The target is a diguanylate phosphodiesterase from Sulfobacillus, possibly a single domain of it: MGFCWAGVFEGGDCVFLVTSRLAFWQQPIVDLATGHVISVEWLARARGDDSAVRLWQAATQLGLIARYEYAILQHLVRVRRVQHDPRIWHINLHPQGVVRSIGHYPDVWGRFTRDLSPVVWELLEVDHWRSEDIAALTRVGGDLALDDWGDGPGTSTRLTQWPIRRLKLDWPLIQRAMHEVRAGAWVQAVQAYAAAQGIMVIAEGLETVDHVEVAKELGIRYGQGWACGVPALVR

The starting binder is a nanobody, numbered sequentially along its chain: EVQLVESGGGVVQPGGSLRLSCVASRIIDDLRLMAWYRQTPGNQRDWLATITRRGRPFYADSVKGRFTVSRDNAKNTVYLQMNSLRPEDTALYYCRDVAKQYWGQGTLVTVSS

Computed backbone of the complex, before any changes:
Amino acid sequence: MGFCWAGVFEGGDCVFLVTSRLAFWQQPIVDLATGHVISVEWLARARGDDSAVRLWQAATQLGLIARYEYAILQHLVRVRRVQHDPRIWHINLHPQGVVRSIGHYPDVWGRFTRDLSPVVWELLEVDHWRSEDIAALTRVGGDLALDDWGDGPGTSTRLTQWPIRRLKLDWPLIQRAMHEVRAGAWVQAVQAYAAAQGIMVIAEGLETVDHVEVAKELGIRYGQGWACGVPALVR
Amino acid sequence: EVQLVESGGGVVQPGGSLRLSCVASRIIDDLRLMAWYRQTPGNQRDWLATITRRGRPFYADSVKGRFTVSRDNAKNTVYLQMNSLRPEDTALYYCRDVAKQYWGQGTLVTVSS
Repeated sequence: MGFCWAGVFEGGDCVFLVTSRLAFWQQPIVDLATGHVISVEWLARARGDDSAVRLWQAATQLGLIARYEYAILQHLVRVRRVQHDPRIWHINLHPQGVVRSIGHYPDVWGRFTRDLSPVVWELLEVDHWRSEDIAALTRVGGDLALDDWGDGPGTSTRLTQWPIRRLKLDWPLIQRAMHEVRAGAWVQAVQAYAAAQGIMVIAEGLETVDHVEVAKELGIRYGQGWACGVPALVR
Repeated sequence: EVQLVESGGGVVQPGGSLRLSCVASRIIDDLRLMAWYRQTPGNQRDWLATITRRGRPFYADSVKGRFTVSRDNAKNTVYLQMNSLRPEDTALYYCRDVAKQYWGQGTLVTVSS
């Protein structure tokens, strides 16, 4: 009887049992001027459910966050081997997931990063990441993306403390920037900082062509959302 | 350097109409995202409308249906057509280049009987 949760490599049975309850989707990230796809984000959902939030809430209630994340990562390694996809993959990581075991299983994390490269790790639940886990994650490679930036205390601090290479600005913040004077000035300052540091800025949640137009006219070059490409189901 | 100049303000009776203009001088680059605001004494500027370079408008709920934003890119000019004016529309009206954070000096609209 093999172990199939956090940090243990197993045969296919445990990974198959978890992933058979999930559906996997790709959503493109594009250059807004050309429509060219520059990377894709992997999205995992419970089968028959559209909500990532409900998936991770359920995993939290069951104490299975690391197990679900491990199974997802193993599945994506298999998909990358089959597809030979050269594009950069954005993959979401939970602060209570496999990263909590990096100190006990450094070879596992090194393998995931190597086998999924080129990869960008998107940090879920940003406020709950420990700096030591971020440091451990960056030692094994892969770029970091900060998601949902602009909400709540501490988000600007993380941008300057962590080696962020991609920054995602959601549509509600961009919408505020369009008509609130202070939000507009803040978004402009953040873009100037990102440019100085070589950080890619991505507008997310762009659901209409008007959203895309606003993001472009605020100087944001890259974007994601239904107007840029709907998520596509993948095995 | 870009200067924005608003014009077209004045005194009008309630129910009346005015058309404001915002012209950009000495622009090498096209105007992009442009917005209209208004301000009464002692208050912050209220957003009214925004228009993209391609002419897609957005409105605050308080003015939707009464105000229309438009533009003429050949003239580097943005307009605000204000209909069914009310005394509470009395304010100093500003245009703004949202991306570059430039403001005009404002044009006064007074709605009084």

All structures and outcomes here are computed predictions, not laboratory measurements.

The binder's Leu33 in CDR1 rests on target Leu218 and makes a backbone hydrogen bond to Glu217, while Arg96 in CDR3 grazes the target around Val181. How does predicted affinity change with Leu33→Ile and Arg96→Gly?

Predicted affinity falls, so the starting design remains the running best. No reliable pose emerges, and neither mutation can be singled out.

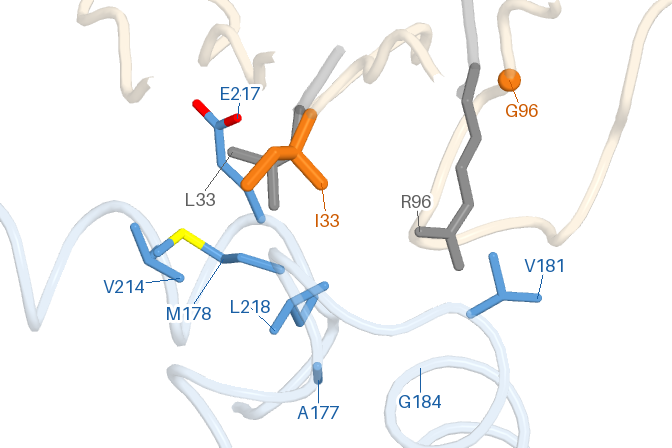
Leu33→Ile and Arg96→Gly, with old side chains gray, new ones orange and target residues, including Val181, Glu217 and Leu218, blue. Here and below, any dashes link polar atoms that lie close in one sampled model; some don't hold up in repeat predictions, and the text doesn't count them.

Arg53 in CDR2 makes a backbone hydrogen bond to target Glu217, and Gln101 in CDR3 lies against target Gln188. True or false: Arg53→Thr with Gln101→Asn changes predicted binding very little.

False; predicted binding improves, and both mutations carry forward. Thr53 keeps the backbone bond and adds another hydrogen bond to Glu217, while Asn101 only brushes target Val181. A hydroxyl suits a carboxylate partner, which may explain the gain, though this step does not separate the mutations.

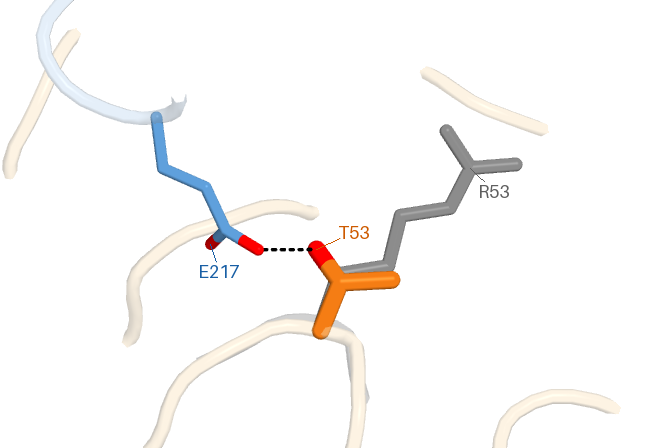
Arg53→Thr beside target Glu217.

Binder Leu33 now touches target Val214 and Leu218, keeping its backbone bond to Glu217. What is the predicted binding outcome of Leu33→Met?

No meaningful shift is predicted, and leucine stays. Met33 keeps those contacts and adds packing against target Met178 and Glu217, while binder Arg96 loses its packing against Val181. Flexible, nonpolar methionine seems an adequate substitute.

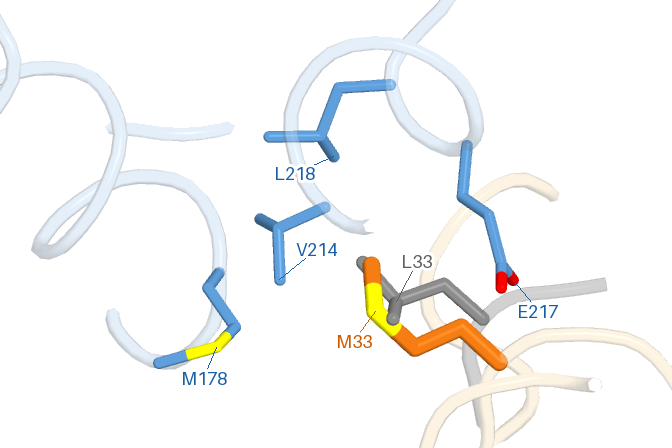
Leu33→Met among target Met178, Val214, Glu217 and Leu218.

Arg56 in CDR2 lies against target Asp210 and forms a salt bridge with it. Describe the change in predicted affinity resulting from Arg56→Gly.

Predicted affinity rises sharply, and Gly56 joins the running best. Glycine hardly reaches Asp210, but binder Phe58 gains contact with target Trp171 and His211. Removing the side chain probably lets this aromatic ring settle in, outweighing the lost salt bridge.

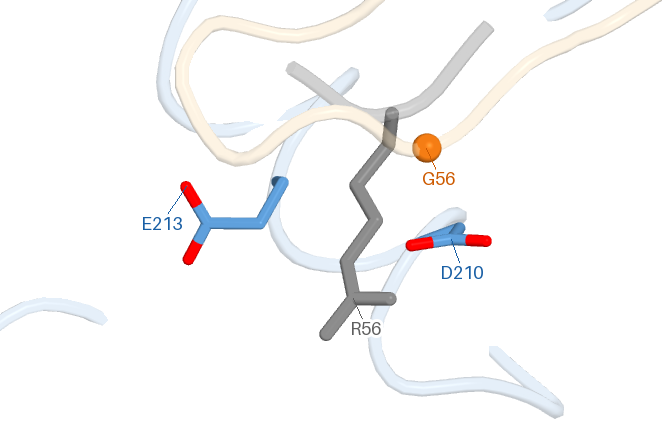
Arg56→Gly near target Asp210 and Glu213.

Arg54 in CDR2 rests on target Glu213. True or false: compared with the running best, Arg54→Lys changes predicted binding very little.

True, so arginine stays. Lys54 keeps the contact and forms a salt bridge with Glu213, suggesting that either long, positive side chain suits this acidic neighbour.

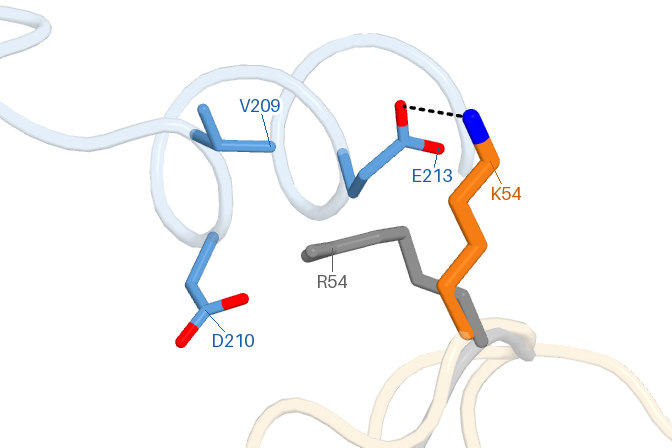
Arg54→Lys near target Asp210 and Glu213.

Binder Thr53 hydrogen-bonds to target Glu217 through backbone and side chain, and Gly56 skims target Asp210. What is the expected binding outcome of Thr53→Arg with Gly56→Ser?

A large reduction is predicted, and neither is kept. Arg53 retains only the backbone bond. Ser56 touches and hydrogen-bonds to Asp210, but binder Phe58 loses target Trp171 and His211. Either loss could contribute.

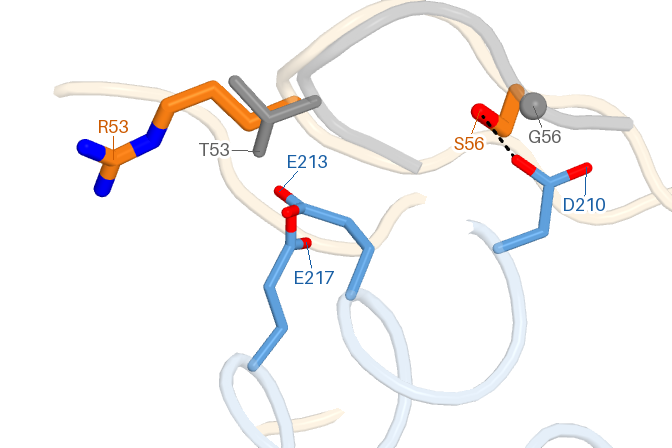
Thr53→Arg and Gly56→Ser with target Asp210, Glu213 and Glu217.

Binder Leu33 sits against target Val214, Glu217 and Leu218, with a backbone bond to Glu217. How does predicted affinity respond to Leu33→Val?

It falls steeply, so leucine stays. Val33 touches only target Glu213 and Glu217, and both it and binder Thr53 lose their hydrogen bonds to Glu217. New links from binder Arg32 to Glu217 and binder Thr52 to Asp210 do not compensate. Valine is probably too short to reach the nonpolar patch.

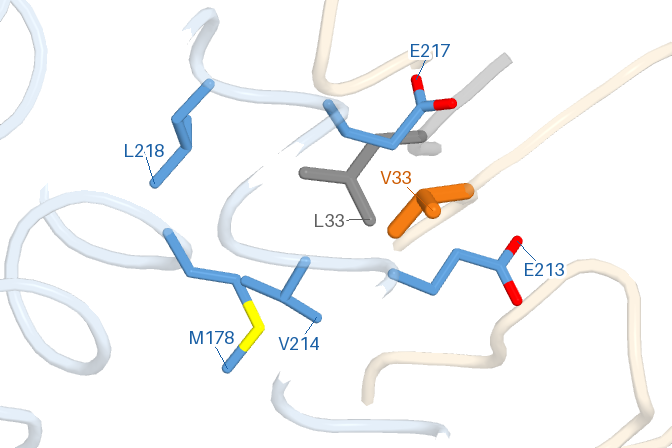
Leu33→Val with target Glu213, Val214, Glu217 and Leu218.

Thr52 and Arg54 in CDR2 both lean on target Glu213. True or false: Thr52→Met with Arg54→Lys leaves predicted binding nearly unchanged.

False; predicted binding deteriorates greatly, and the pair is dropped. The pose is too uncertain to assign contacts. Because Lys54 alone is neutral, suspicion falls on methionine, perhaps too long for this spot.

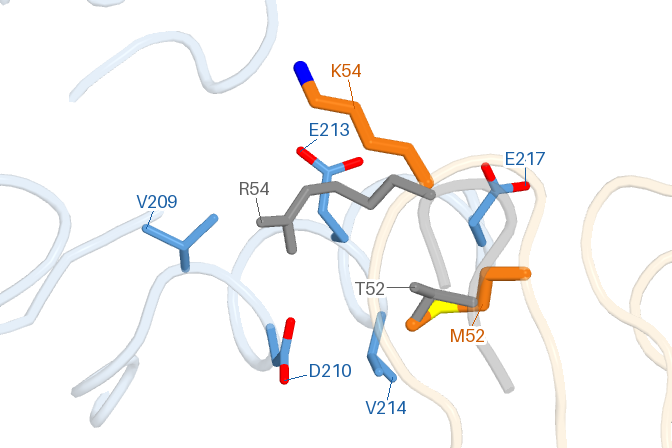
Thr52→Met and Arg54→Lys near target Asp210, Glu213 and Val214.

Binder Thr52 contacts target Glu213, and binder Arg96 contacts target Val181. What is the predicted binding outcome of Thr52→Val with Arg96→Asn?

A large predicted reduction leaves the running best unchanged. Losing threonine's hydroxyl or arginine's reach could matter, but there is no dependable pose to show how.

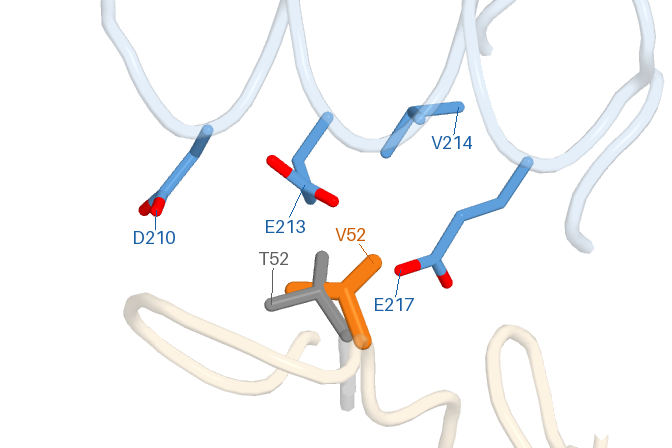
Thr52→Val near target Asp210, Glu213 and Val214.

Arg32 in CDR1 grazes target Glu217, while Phe58 in CDR2 nestles among target Trp171, Met178, Asp210, His211 and Val214. Describe the change in predicted affinity from Arg32→Gln with Phe58→Leu.

Predicted affinity drops heavily, and both are discarded. Gln32 still grazes Glu217, but Leu58 loses His211 and Val214. Binder Tyr37 also shifts its hydrogen bond from the backbone of target His179 to that of Met178. Losing the broad aromatic ring is the likelier cause, though it is not tested alone.

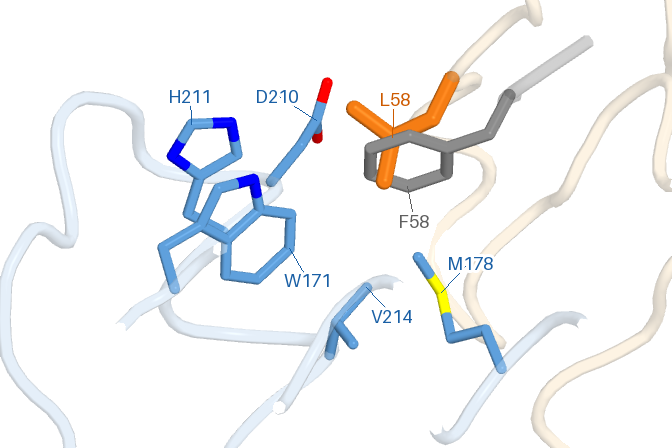
Phe58→Leu among target Trp171, Met178, His211 and Val214.

Binder Arg96 lies against target Val181. True or false: Arg96→Trp makes little difference to predicted binding.

False; predicted binding deteriorates, and arginine stays. Trp96 keeps Val181 and also reaches target His179, so the contacts do not explain the decline.

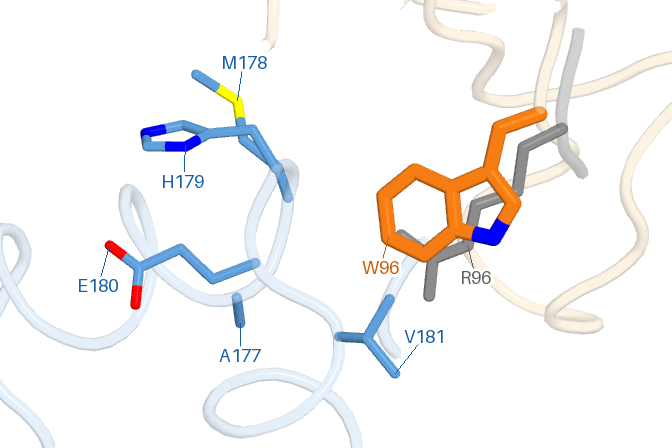
Arg96→Trp beside target His179, Glu180 and Val181.

With binder Arg96 still against target Val181, what is the expected binding outcome of Arg96→Ile?

A large reduction is expected, and the mutation is dropped. Ile96 makes no lasting contact with the target, suggesting that a short, branched side chain cannot span the gap.

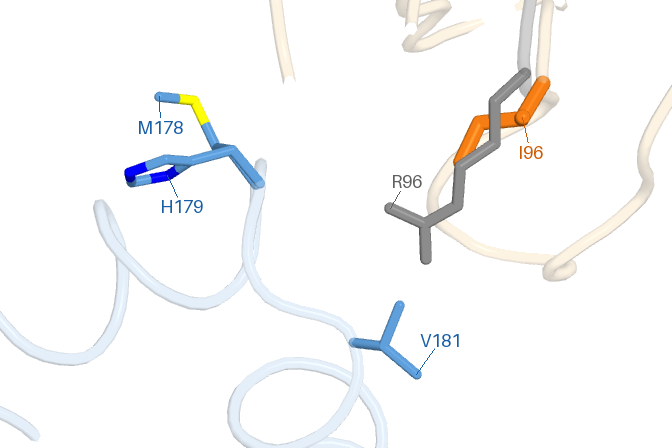
Arg96→Ile near target Met178, His179 and Val181.

Binder Leu33 touches target Val214, Glu217 and Leu218, and Thr50 in CDR2 touches target Met178. How does predicted affinity change with Leu33→Val and Thr50→Ile?

It falls sharply, and neither carries forward. The model finds no trustworthy pose. Val33 is already very damaging alone, so this step says little about Ile50.

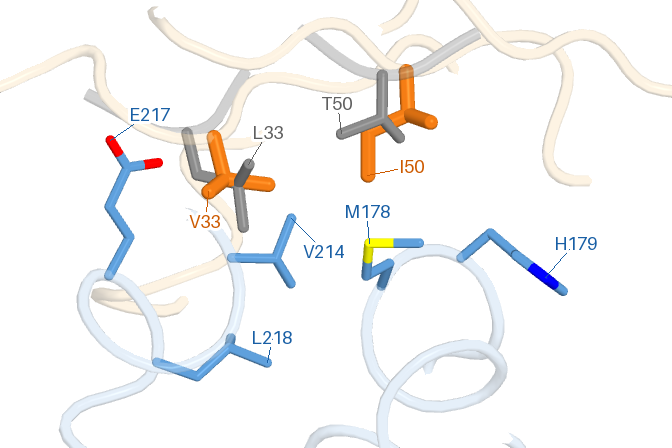
Leu33→Val and Thr50→Ile with target Met178, Val214 and Leu218.

Ile28 in CDR1 has no stable target contact, and Ala99 in CDR3 makes a backbone hydrogen bond to target Gln188. True or false: Ile28→Asp with Ala99→Val changes predicted binding very little.

False; predicted binding improves, and both enter the running best. Asp28 likewise lacks a stable contact and Val99 keeps the same bond, so these contacts reveal neither the reason nor which mutation helps.

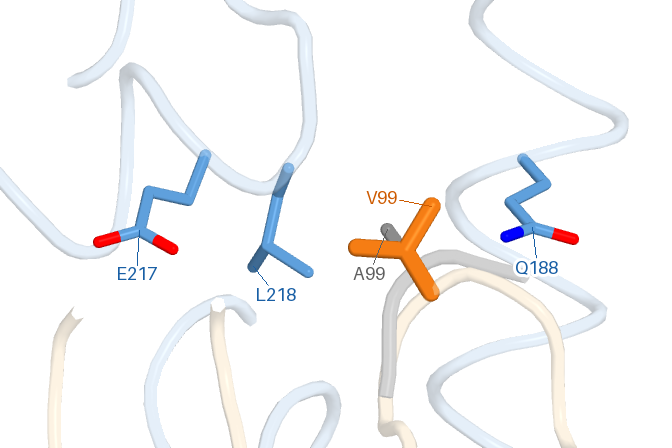
Ala99→Val with target Gln188, Glu217 and Leu218.

In CDR2, Thr52 rests on target Glu213 and Pro57 brushes target Asp210. What is the predicted binding outcome of Thr52→Arg with Pro57→Ala?

A large reduction is predicted, so the running best stands. Arg52 touches target Asp210, Glu213 and Val214 and forms a salt bridge with Asp210, while Ala57 makes no lasting contact. Binder Trp103 gains target Val181, but Arg54 loses its packing and salt bridge with Glu213, and Phe58 loses target Trp171. Arginine's bulk or the loss of proline's rigidity may displace the loop.

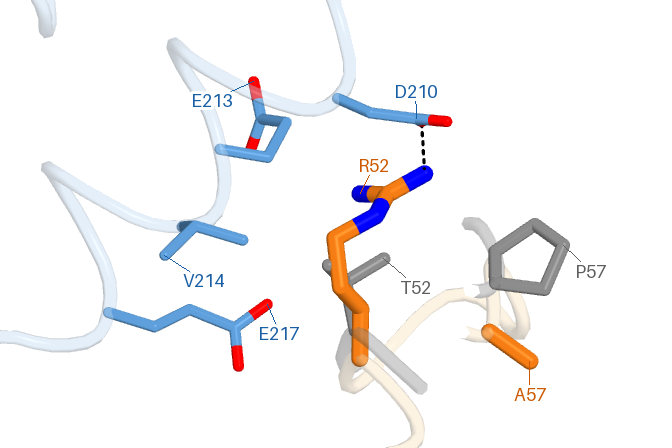
Thr52→Arg and Pro57→Ala near target Asp210, Glu213 and Val214.

Binder Arg32 and Gly56 only skim target Glu217 and Asp210, respectively. Describe the change in predicted affinity resulting from Arg32→His with Gly56→Ile.

Predicted affinity falls steeply, and neither is kept. His32 still skims Glu217, Ile56 presses against target Asp210 and Glu213, and binder Trp103 gains target Val181. Binder Phe58, however, loses Trp171 and His211, contacts it also lacks with arginine or serine at 56. A side chain there probably keeps the ring from seating, though His32 may contribute to the decline.

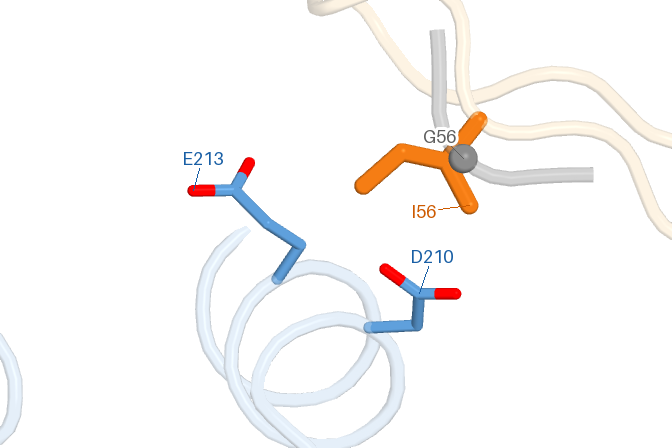
Gly56→Ile beside target Asp210 and Glu213.

The overall best design carries Ile28→Asp, Arg53→Thr, Arg56→Gly, Ala99→Val and Gln101→Asn. It has a confidently modelled interface and is predicted to bind far better than the start.

Its sequence is: EVQLVESGGGVVQPGGSLRLSCVASRIDDDLRLMAWYRQTPGNQRDWLATITTRGGPFYADSVKGRFTVSRDNAKNTVYLQMNSLRPEDTALYYCRDVVKNYWGQGTLVTVSS

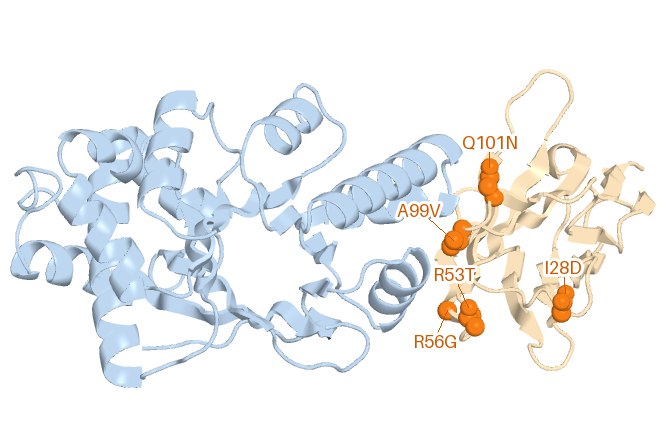
The final complex, with the target pale blue, the binder pale orange and side chains that differ from the start as orange spheres.

The predictions favor a binder whose CDR2 fits closely against the target helix bearing Asp210, Glu213 and Glu217. They favor aromatic Phe58 against target Trp171, Met178, His211 and Val214, with glycine at binder position 56 apparently making room. Along that loop, they support small Thr52, a hydroxyl at 53 for target Glu217, and arginine or lysine at 54 for target Glu213. Binder position 33 does best with leucine or methionine reaching target Leu218, and position 96 with arginine.

Binder Tyr37 and Trp47 meet target His179, Thr50 and Val98 meet target Met178, and Val99 makes a backbone bond to target Gln188, though no step isolates their side-chain needs. Val99 and Asp28 are favored as a pair.

The predictions argue against valine at 33 and isoleucine or tryptophan at 96 and, less directly, against bulk at 52, a side chain at 56 or a smaller residue at 58. In these models, a new salt bridge or hydrogen bond to target Asp210 does not pay when it comes with weaker packing by the binder's Phe58.